# A nanobody against a CARD domain-containing protein

The target was a CARD domain-containing protein from Characoidei, possibly a single domain of it: LSADELSKVRLELIARVSEAVLKDVIDGLRSSNPPVLTGREANQILQANQVQEDRVGQLVDMVYNKGDVASVLMISILEQKDKHLTEKLDPEVKMNFKLQNNIFPC

The starting binder was a nanobody (VHH): QVQLVESGGGLVRPGGSLRLSCAASGSGITLLDMGWYRQAPGKQRELVARISRSGTTSYADSVKGRFTISRDNAKNAVYLQMNSLKPEDTAVYYCNAIIKQGTYGNYWGQGTQVTVSS

A model of the two together, with the target as the first chain:
């Protein structure tokens, strides 16, 4: 369910996630309980891709394949690190992920 | 050390209502995203509802209009009001939470049985 919803926001995340936010999200996913990413997986994302958008795309795809709760964890970290980004995501897609109709209360 | 404890399950007639509660315990915790999942015998666990820290809610299509998720940040608790219950709602209901305690974590409760039967 949440993995399907993460794929729906993939394009918007690719377009909008900054380099600093990407690194923060990866760090959060590496250090989470249980870890969502290994150190090797984080290195693949950061080292094998030269273009920021490809790094974000690979992160999204990797987390998507890890399932629903991993996807919710990623989006929860993202909300903590960049509230403006999550404000701009498609509300219909976020609503299906239980994420953000009210994260943007104005 | 972080624990989630569900309560409020039970047996109810079709058309009836139940209210599930889930409370988190642990030192220095911040609850980020919380939700309810359910698993019926022979089926995979499925999402029922989630609520973000800011209060944004989402629901599975099968429960929209009948179930309402809410949270109380002061009590570190999430609730599921289940109205107009149907036999197909019969399942073990699990609380899930994304919790920050220095690092981020994903935690599950032990589950509470909901049975909707004549």
């Amino acid at each position: 369910l949440s993995a399907d919803e993460l794929s729906k926001v993939r394009l918007e995340l690719i377009a909008r996630v900054s380099e600093a936010v990407l690194k923060d999200v990866i760090d959060g996913l590496r250090s989470s309980n249980p870890p969502v990413l290994t150190g090797r997986e984080a290195n693949q994302i950061l080292q094998a891709n030269q273009v920021q958008e490809d790094r974000v795309g690979q992160l999204v795809d990797m987390v998507y394949n890890k399932g629903d709760v991993a996807s919710v964890l990623m989006i929860s970290i993202l909300e903590q690190k960049d509230k403006h980004l999550t404000e701009k995501l498609d509300p219909e897609v976020k609503m299906n992920f239980k994420l953000q109709n009210n994260i943007f209360p104005c | 050390q972080v624990q989630l404890v569900e309560s409020g399950g039970g047996l109810v007639r079709p058309g009836g209502s139940l209210r599930l509660s889930c409370a988190a315990s642990g030192s220095g915790i911040t609850l980020l995203d919380m939700g309810w999942y359910r698993q019926a015998p022979g089926k995979q666990r499925e999402l029922v509802a989630r609520i973000s820290r800011s209060g944004t809610t989402s629901y599975a299509d099968s429960v929209k209009g009948r179930f309402t998720i809410s949270r109380d940040n002061a009590k570190n608790a999430v609730y599921l009001q289940m109205n107009s219950l149907k036999p197909e709602d019969t399942a073990v209901y699990y609380c899930n939470a994304i919790i920050k305690q220095g690092t981020y974590g994903n935690y599950w409760g032990q589950g509470t049985q909901v049975t909707v039967s004549s």

The site combined a helical face of the target, including V69, V72, L73, S76, I77 and Q80, with a loop containing N33 and P34. The binder's CDR3 reached both, while CDR1, CDR2 and framework residues added contacts. Numbering runs sequentially along each chain, without an antibody scheme.

All structures and binding effects here came from computational prediction, and none was measured in a laboratory. Each mutant carried changes to the binder and was compared with the template, the best design up to that point.

## CDR3 and the target's N33 loop

Y104->L was predicted to weaken binding. The tyrosine had rested against the target's G28, I77 and Q80, with a backbone hydrogen bond to its N33. The mutant could not be placed reliably. Leucine is also hydrophobic, but probably lacked the ring's reach and flat surface.

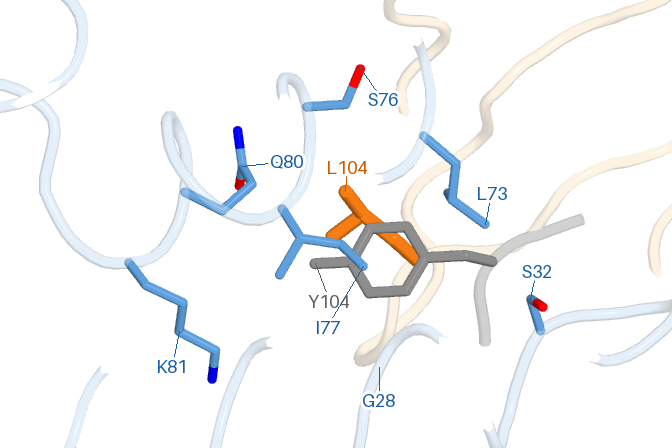
Y104->L near target G28, I77 and Q80, with the old side chain in gray, the new one in orange and target residues in blue. The close-ups each come from a single predicted structure, whose polar contacts are dashed; the discussion ignores those that don't recur across predictions.

Y107->P brought a large predicted loss. Y107 had only grazed the target's N33, yet the mutant had no dependable pose. Proline restricts the backbone and lacks an amide hydrogen, so it may have distorted the neighboring stretch that bonded to the target's loop.

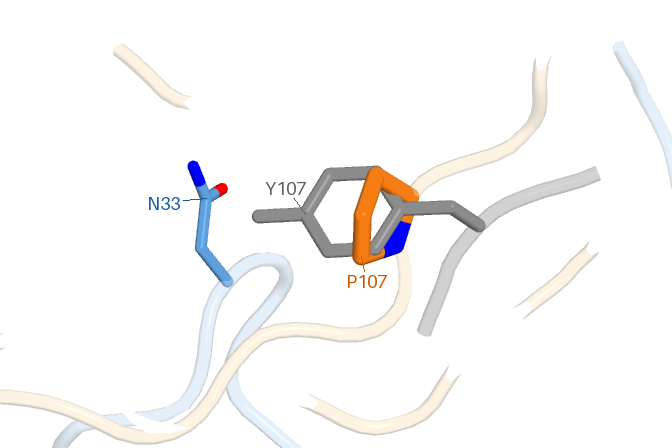
Y107->P beside target N33.

With G105->N, predicted binding was stronger. Glycine had hardly reached the target's N33 and L73, whereas asparagine formed a hydrogen bond to that N33, a plausible source of the gain. Elsewhere, binder S58 picked up target L99, and binder I98 lost target V72. This mutant became the template.

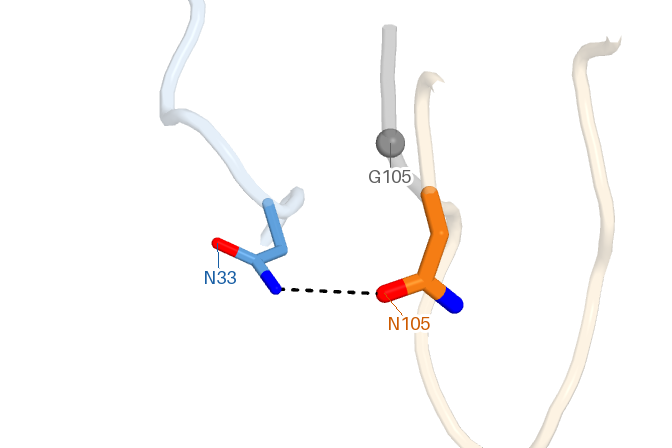
G105->N next to target N33.

## CDR3 on the helical face

The predicted effect of Y104->S was strongly negative. In this template, the tyrosine lay against the target's G28, L73, I77 and Q80. No trustworthy pose emerged with serine, which keeps a hydroxyl but is presumably too small to cover that surface.

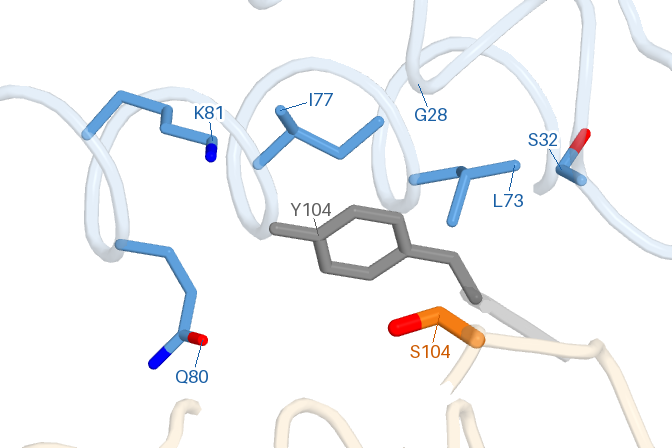
Y104->S near target G28, L73, I77 and Q80, with the mutant laid onto the earlier design's pose.

I98->H was predicted to be very harmful. The isoleucine had packed against the target's L73, and the mutant's placement was uncertain. A flat, polar imidazole probably suited this hydrophobic patch poorly.

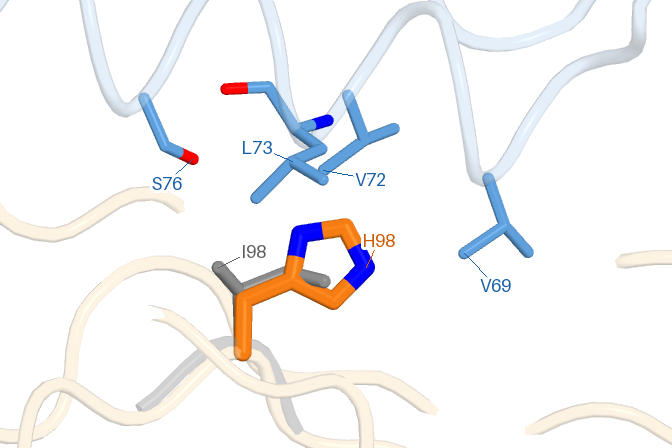
I98->H near target V69, V72, L73 and S76, with the mutant laid onto the earlier design's pose.

For Y104->Q, predicted binding was much weaker, and the pose was again unreliable. Glutamine is longer than serine, but its flexible chain and polar amide were likely a poor substitute for a ring lying on the target's L73 and I77.

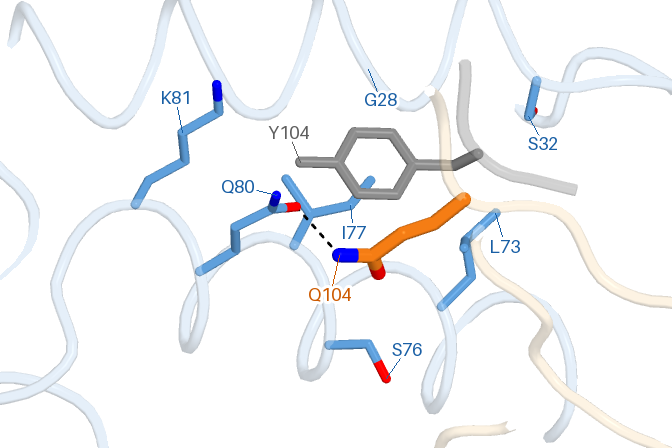
Y104->Q near target G28, L73, I77 and Q80.

Together, T103->Y and Y104->W produced a large predicted loss. T103 had only brushed the target's S31, while Y104 had packed on the helical face. The mutant had no convincing pose. Two enlarged neighbors may have crowded the site, but neither change can be blamed individually.

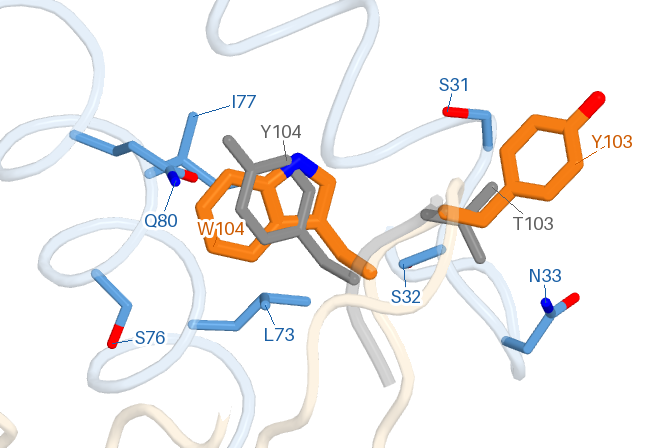
T103->Y and Y104->W near target S31, N33, L73, I77 and Q80.

## CDR1, CDR2 and their surroundings

R53->K was predicted to be harmless. The arginine in CDR2 had skimmed the target's Q80, and lysine skimmed both E79 and Q80. Keeping the positive charge at such a peripheral position apparently altered little. The template kept arginine.

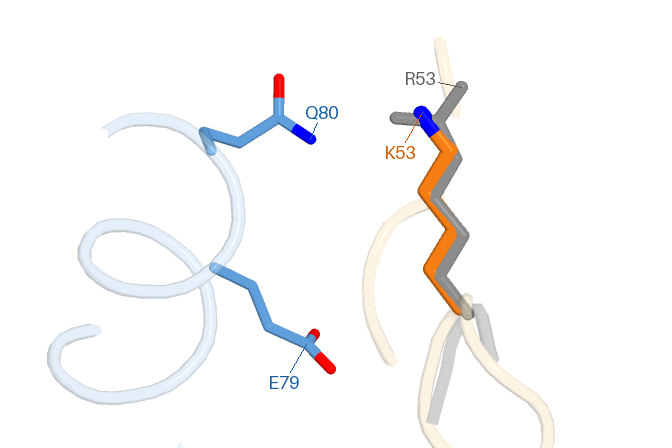
R53->K beside target E79 and Q80.

L32->I was predicted to weaken binding greatly. Leucine in CDR1 had packed on the target's S76 and Q80, but isoleucine held only S76. Binder Y104 also lost target G28, although binder I98 regained target V72. Since these side chains are isomers, the branch point probably mattered: isoleucine branches closer to the backbone.

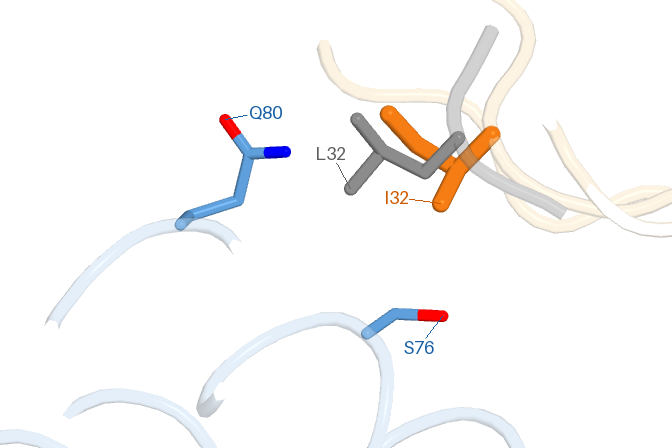
L32->I against target S76 and Q80.

The pair S58->F and N105->S left predicted binding about level and was not kept. Phenylalanine in CDR2 touched the target's M95 and L99, as serine had. At 105, the hydrogen bond to the target's N33 gave way to simple packing. Either both changes mattered little or their effects canceled.

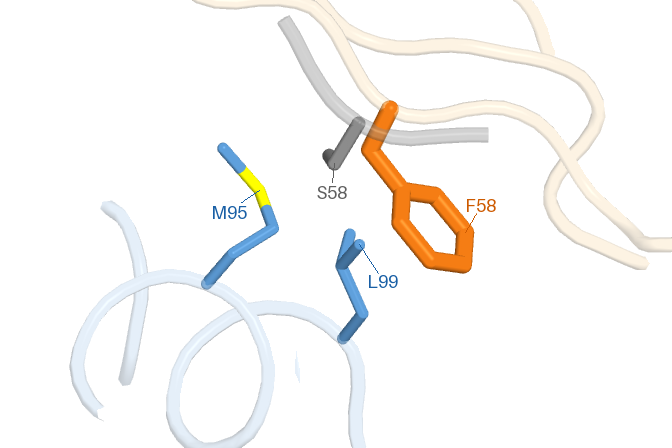
S58->F beside target M95 and L99.

L32->Q had a strongly negative predicted effect. Leucine's packing on the target's S76 and Q80 was replaced by an uncertain pose. Although those partners are polar, the result suggested that a snug nonpolar shape served better here than an amide.

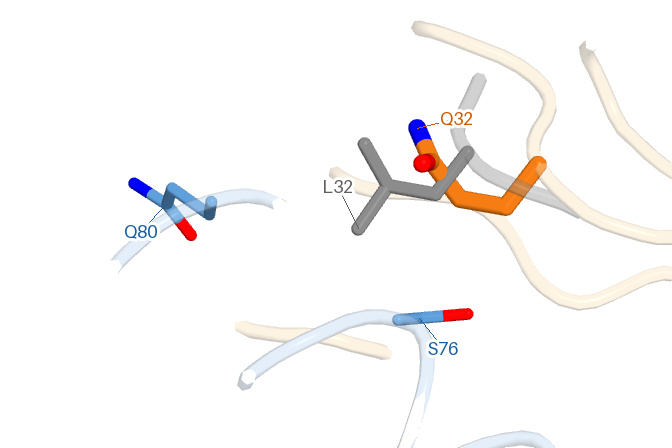
L32->Q near target S76 and Q80.

D33->Q made little difference to predicted binding and was not retained. The binder's aspartate had packed on target V72 and formed a salt bridge with target K98. Glutamine gave up the bridge but touched V72 and S76. Binder I98 and K100 gained contacts while L32 and S58 lost some, so the exchanges may have balanced.

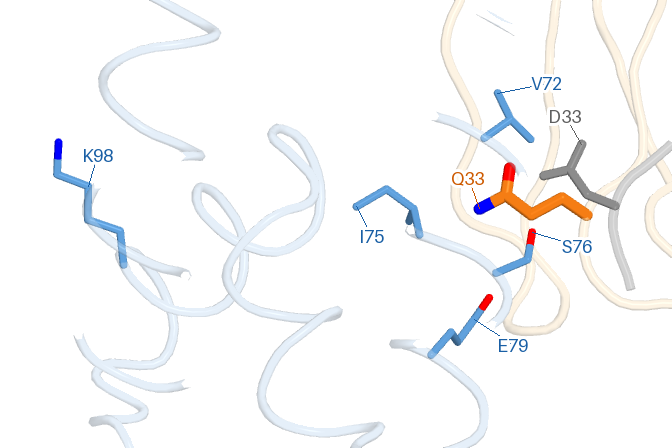
D33->Q near target V72, S76 and K98.

D33->N with Y59->W gave a predicted gain, and both entered the template. Asparagine kept the packing on target V72 without the salt bridge to K98. Y59 had grazed target L99, while tryptophan made no lasting target contact. Binder Y37 and S58 also lost some packing. The contacts did not explain the gain, and neither change was tested alone.

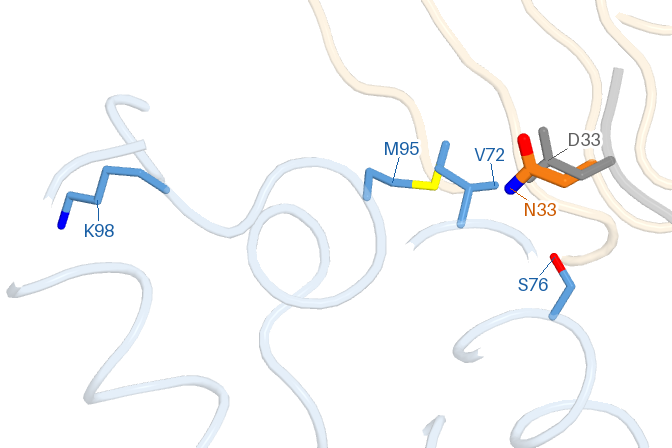
D33->N near target V72, S76, M95 and K98.

With L32->Y, predicted binding was far weaker. Leucine had sat against the target's S76 and Q80, whereas tyrosine found no steady partner. The binder shifted, and its S58 lost target M95. The ring was probably too bulky for the space leucine had occupied.

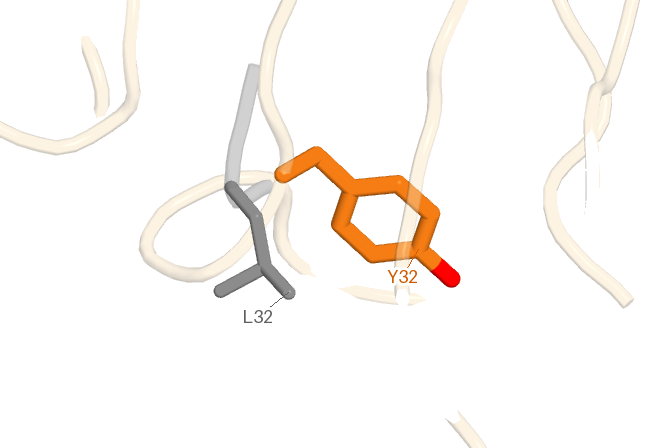
L32->Y with the old binder laid onto the new pose and no target residue close enough to be drawn.

S58->G was predicted to be roughly neutral and was not adopted. Removing the side chain ended its contact with target M95. The pose shifted, and binder Y37 regained packing on target D68. The serine's contact therefore seemed dispensable.

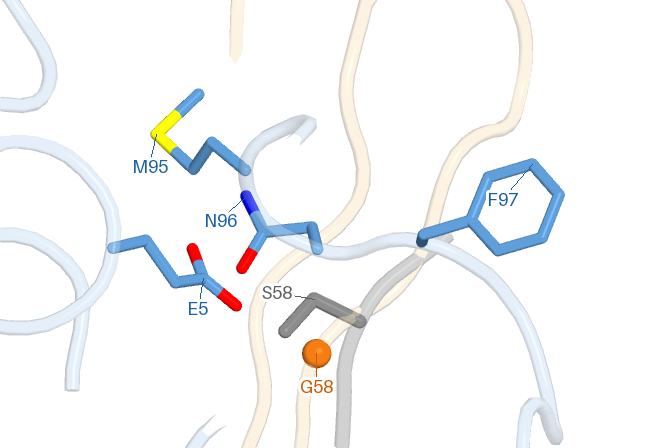
S58->G near target E5, M95, N96 and F97.

## The two edges of the site

N106->I was predicted to strengthen binding. Asparagine in CDR3 had contributed a backbone hydrogen bond to the target's N33. Isoleucine preserved it and added packing on the target's P34 and V69, nonpolar neighbors that likely favored a hydrocarbon side chain. Binder Y37 and I98 also recovered packing on target D68 and V72, respectively. This became the template.

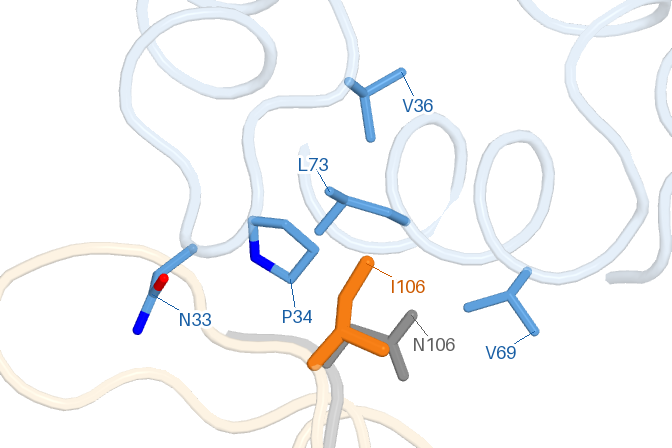
N106->I among target N33, P34, V36, V69 and L73.

S54->N had no appreciable predicted effect and was not carried forward. The serine in CDR2 had barely reached target E79, and asparagine made no consistent contact, so there was apparently little to lose.

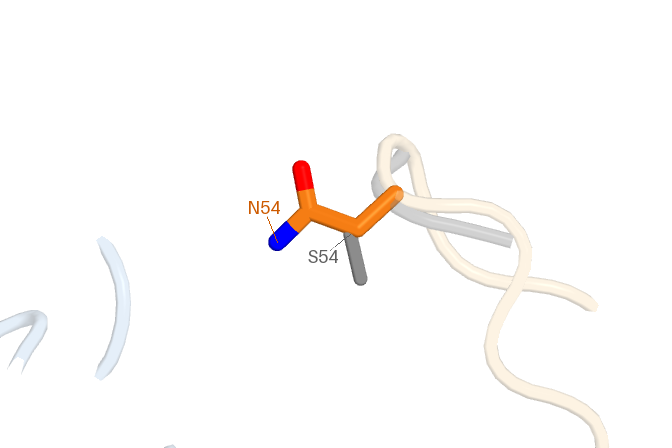
S54->N with the old binder laid onto the new pose and no target residue close enough to be drawn.

The reversion N105->G left predicted binding much the same. In this template, asparagine only grazed the target's N33, as did glycine. Binder I98 lost target V72 and binder I106 lost target P34, without evident cost. The earlier benefit of asparagine thus seemed to depend on its surroundings. The template kept N105.

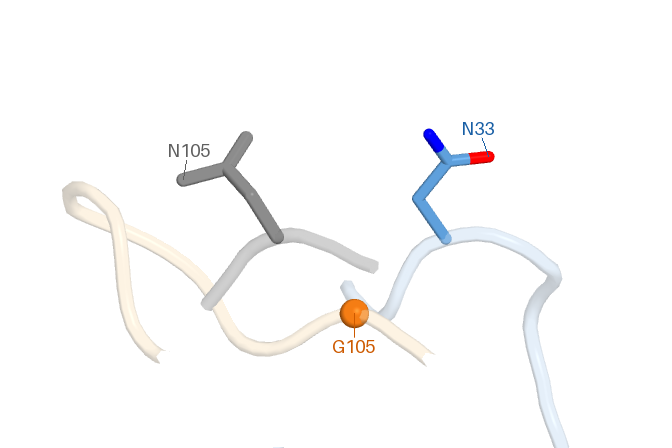
N105->G beside target N33.

## What the target wants

The best design overall carried D33->N, Y59->W, G105->N and N106->I. Its modelled interface was confident, and its predicted binding was much stronger than that of the starting nanobody.

Its sequence was: QVQLVESGGGLVRPGGSLRLSCAASGSGITLLNMGWYRQAPGKQRELVARISRSGTTSWADSVKGRFTISRDNAKNAVYLQMNSLKPEDTAVYYCNAIIKQGTYNIYWGQGTQVTVSS

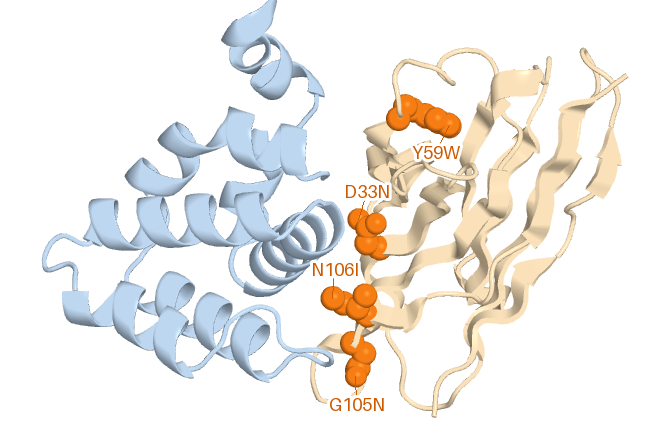
The final complex, with the target in pale blue, the binder in pale orange and side chains that differ from the start as orange spheres.

The predictions favored well-fitted hydrophobic side chains at four binder positions: leucine at 32 against target S76 and Q80, isoleucine at 98 against V72 and L73, tyrosine at 104 against G28, L73 and I77, and isoleucine at 106 against P34 and V69. The backbones of 104 and 106 bonded to the target's N33. Binder T103 bonded to target S31, and framework Y37 and W108 covered target D68 and V69, though none of these three was changed alone.

There was more latitude at binder positions 53, 54, 58 and 105. Position 33 accepted neutral amides against target V72, with no apparent need for the salt bridge.

The predictions argued against proline at 107, histidine at 98, smaller replacements for Y104, and enlarging 103 and 104 together. They also disfavored every replacement tried for L32, even its isomer, suggesting that this target asks for the right shape as well as hydrophobicity.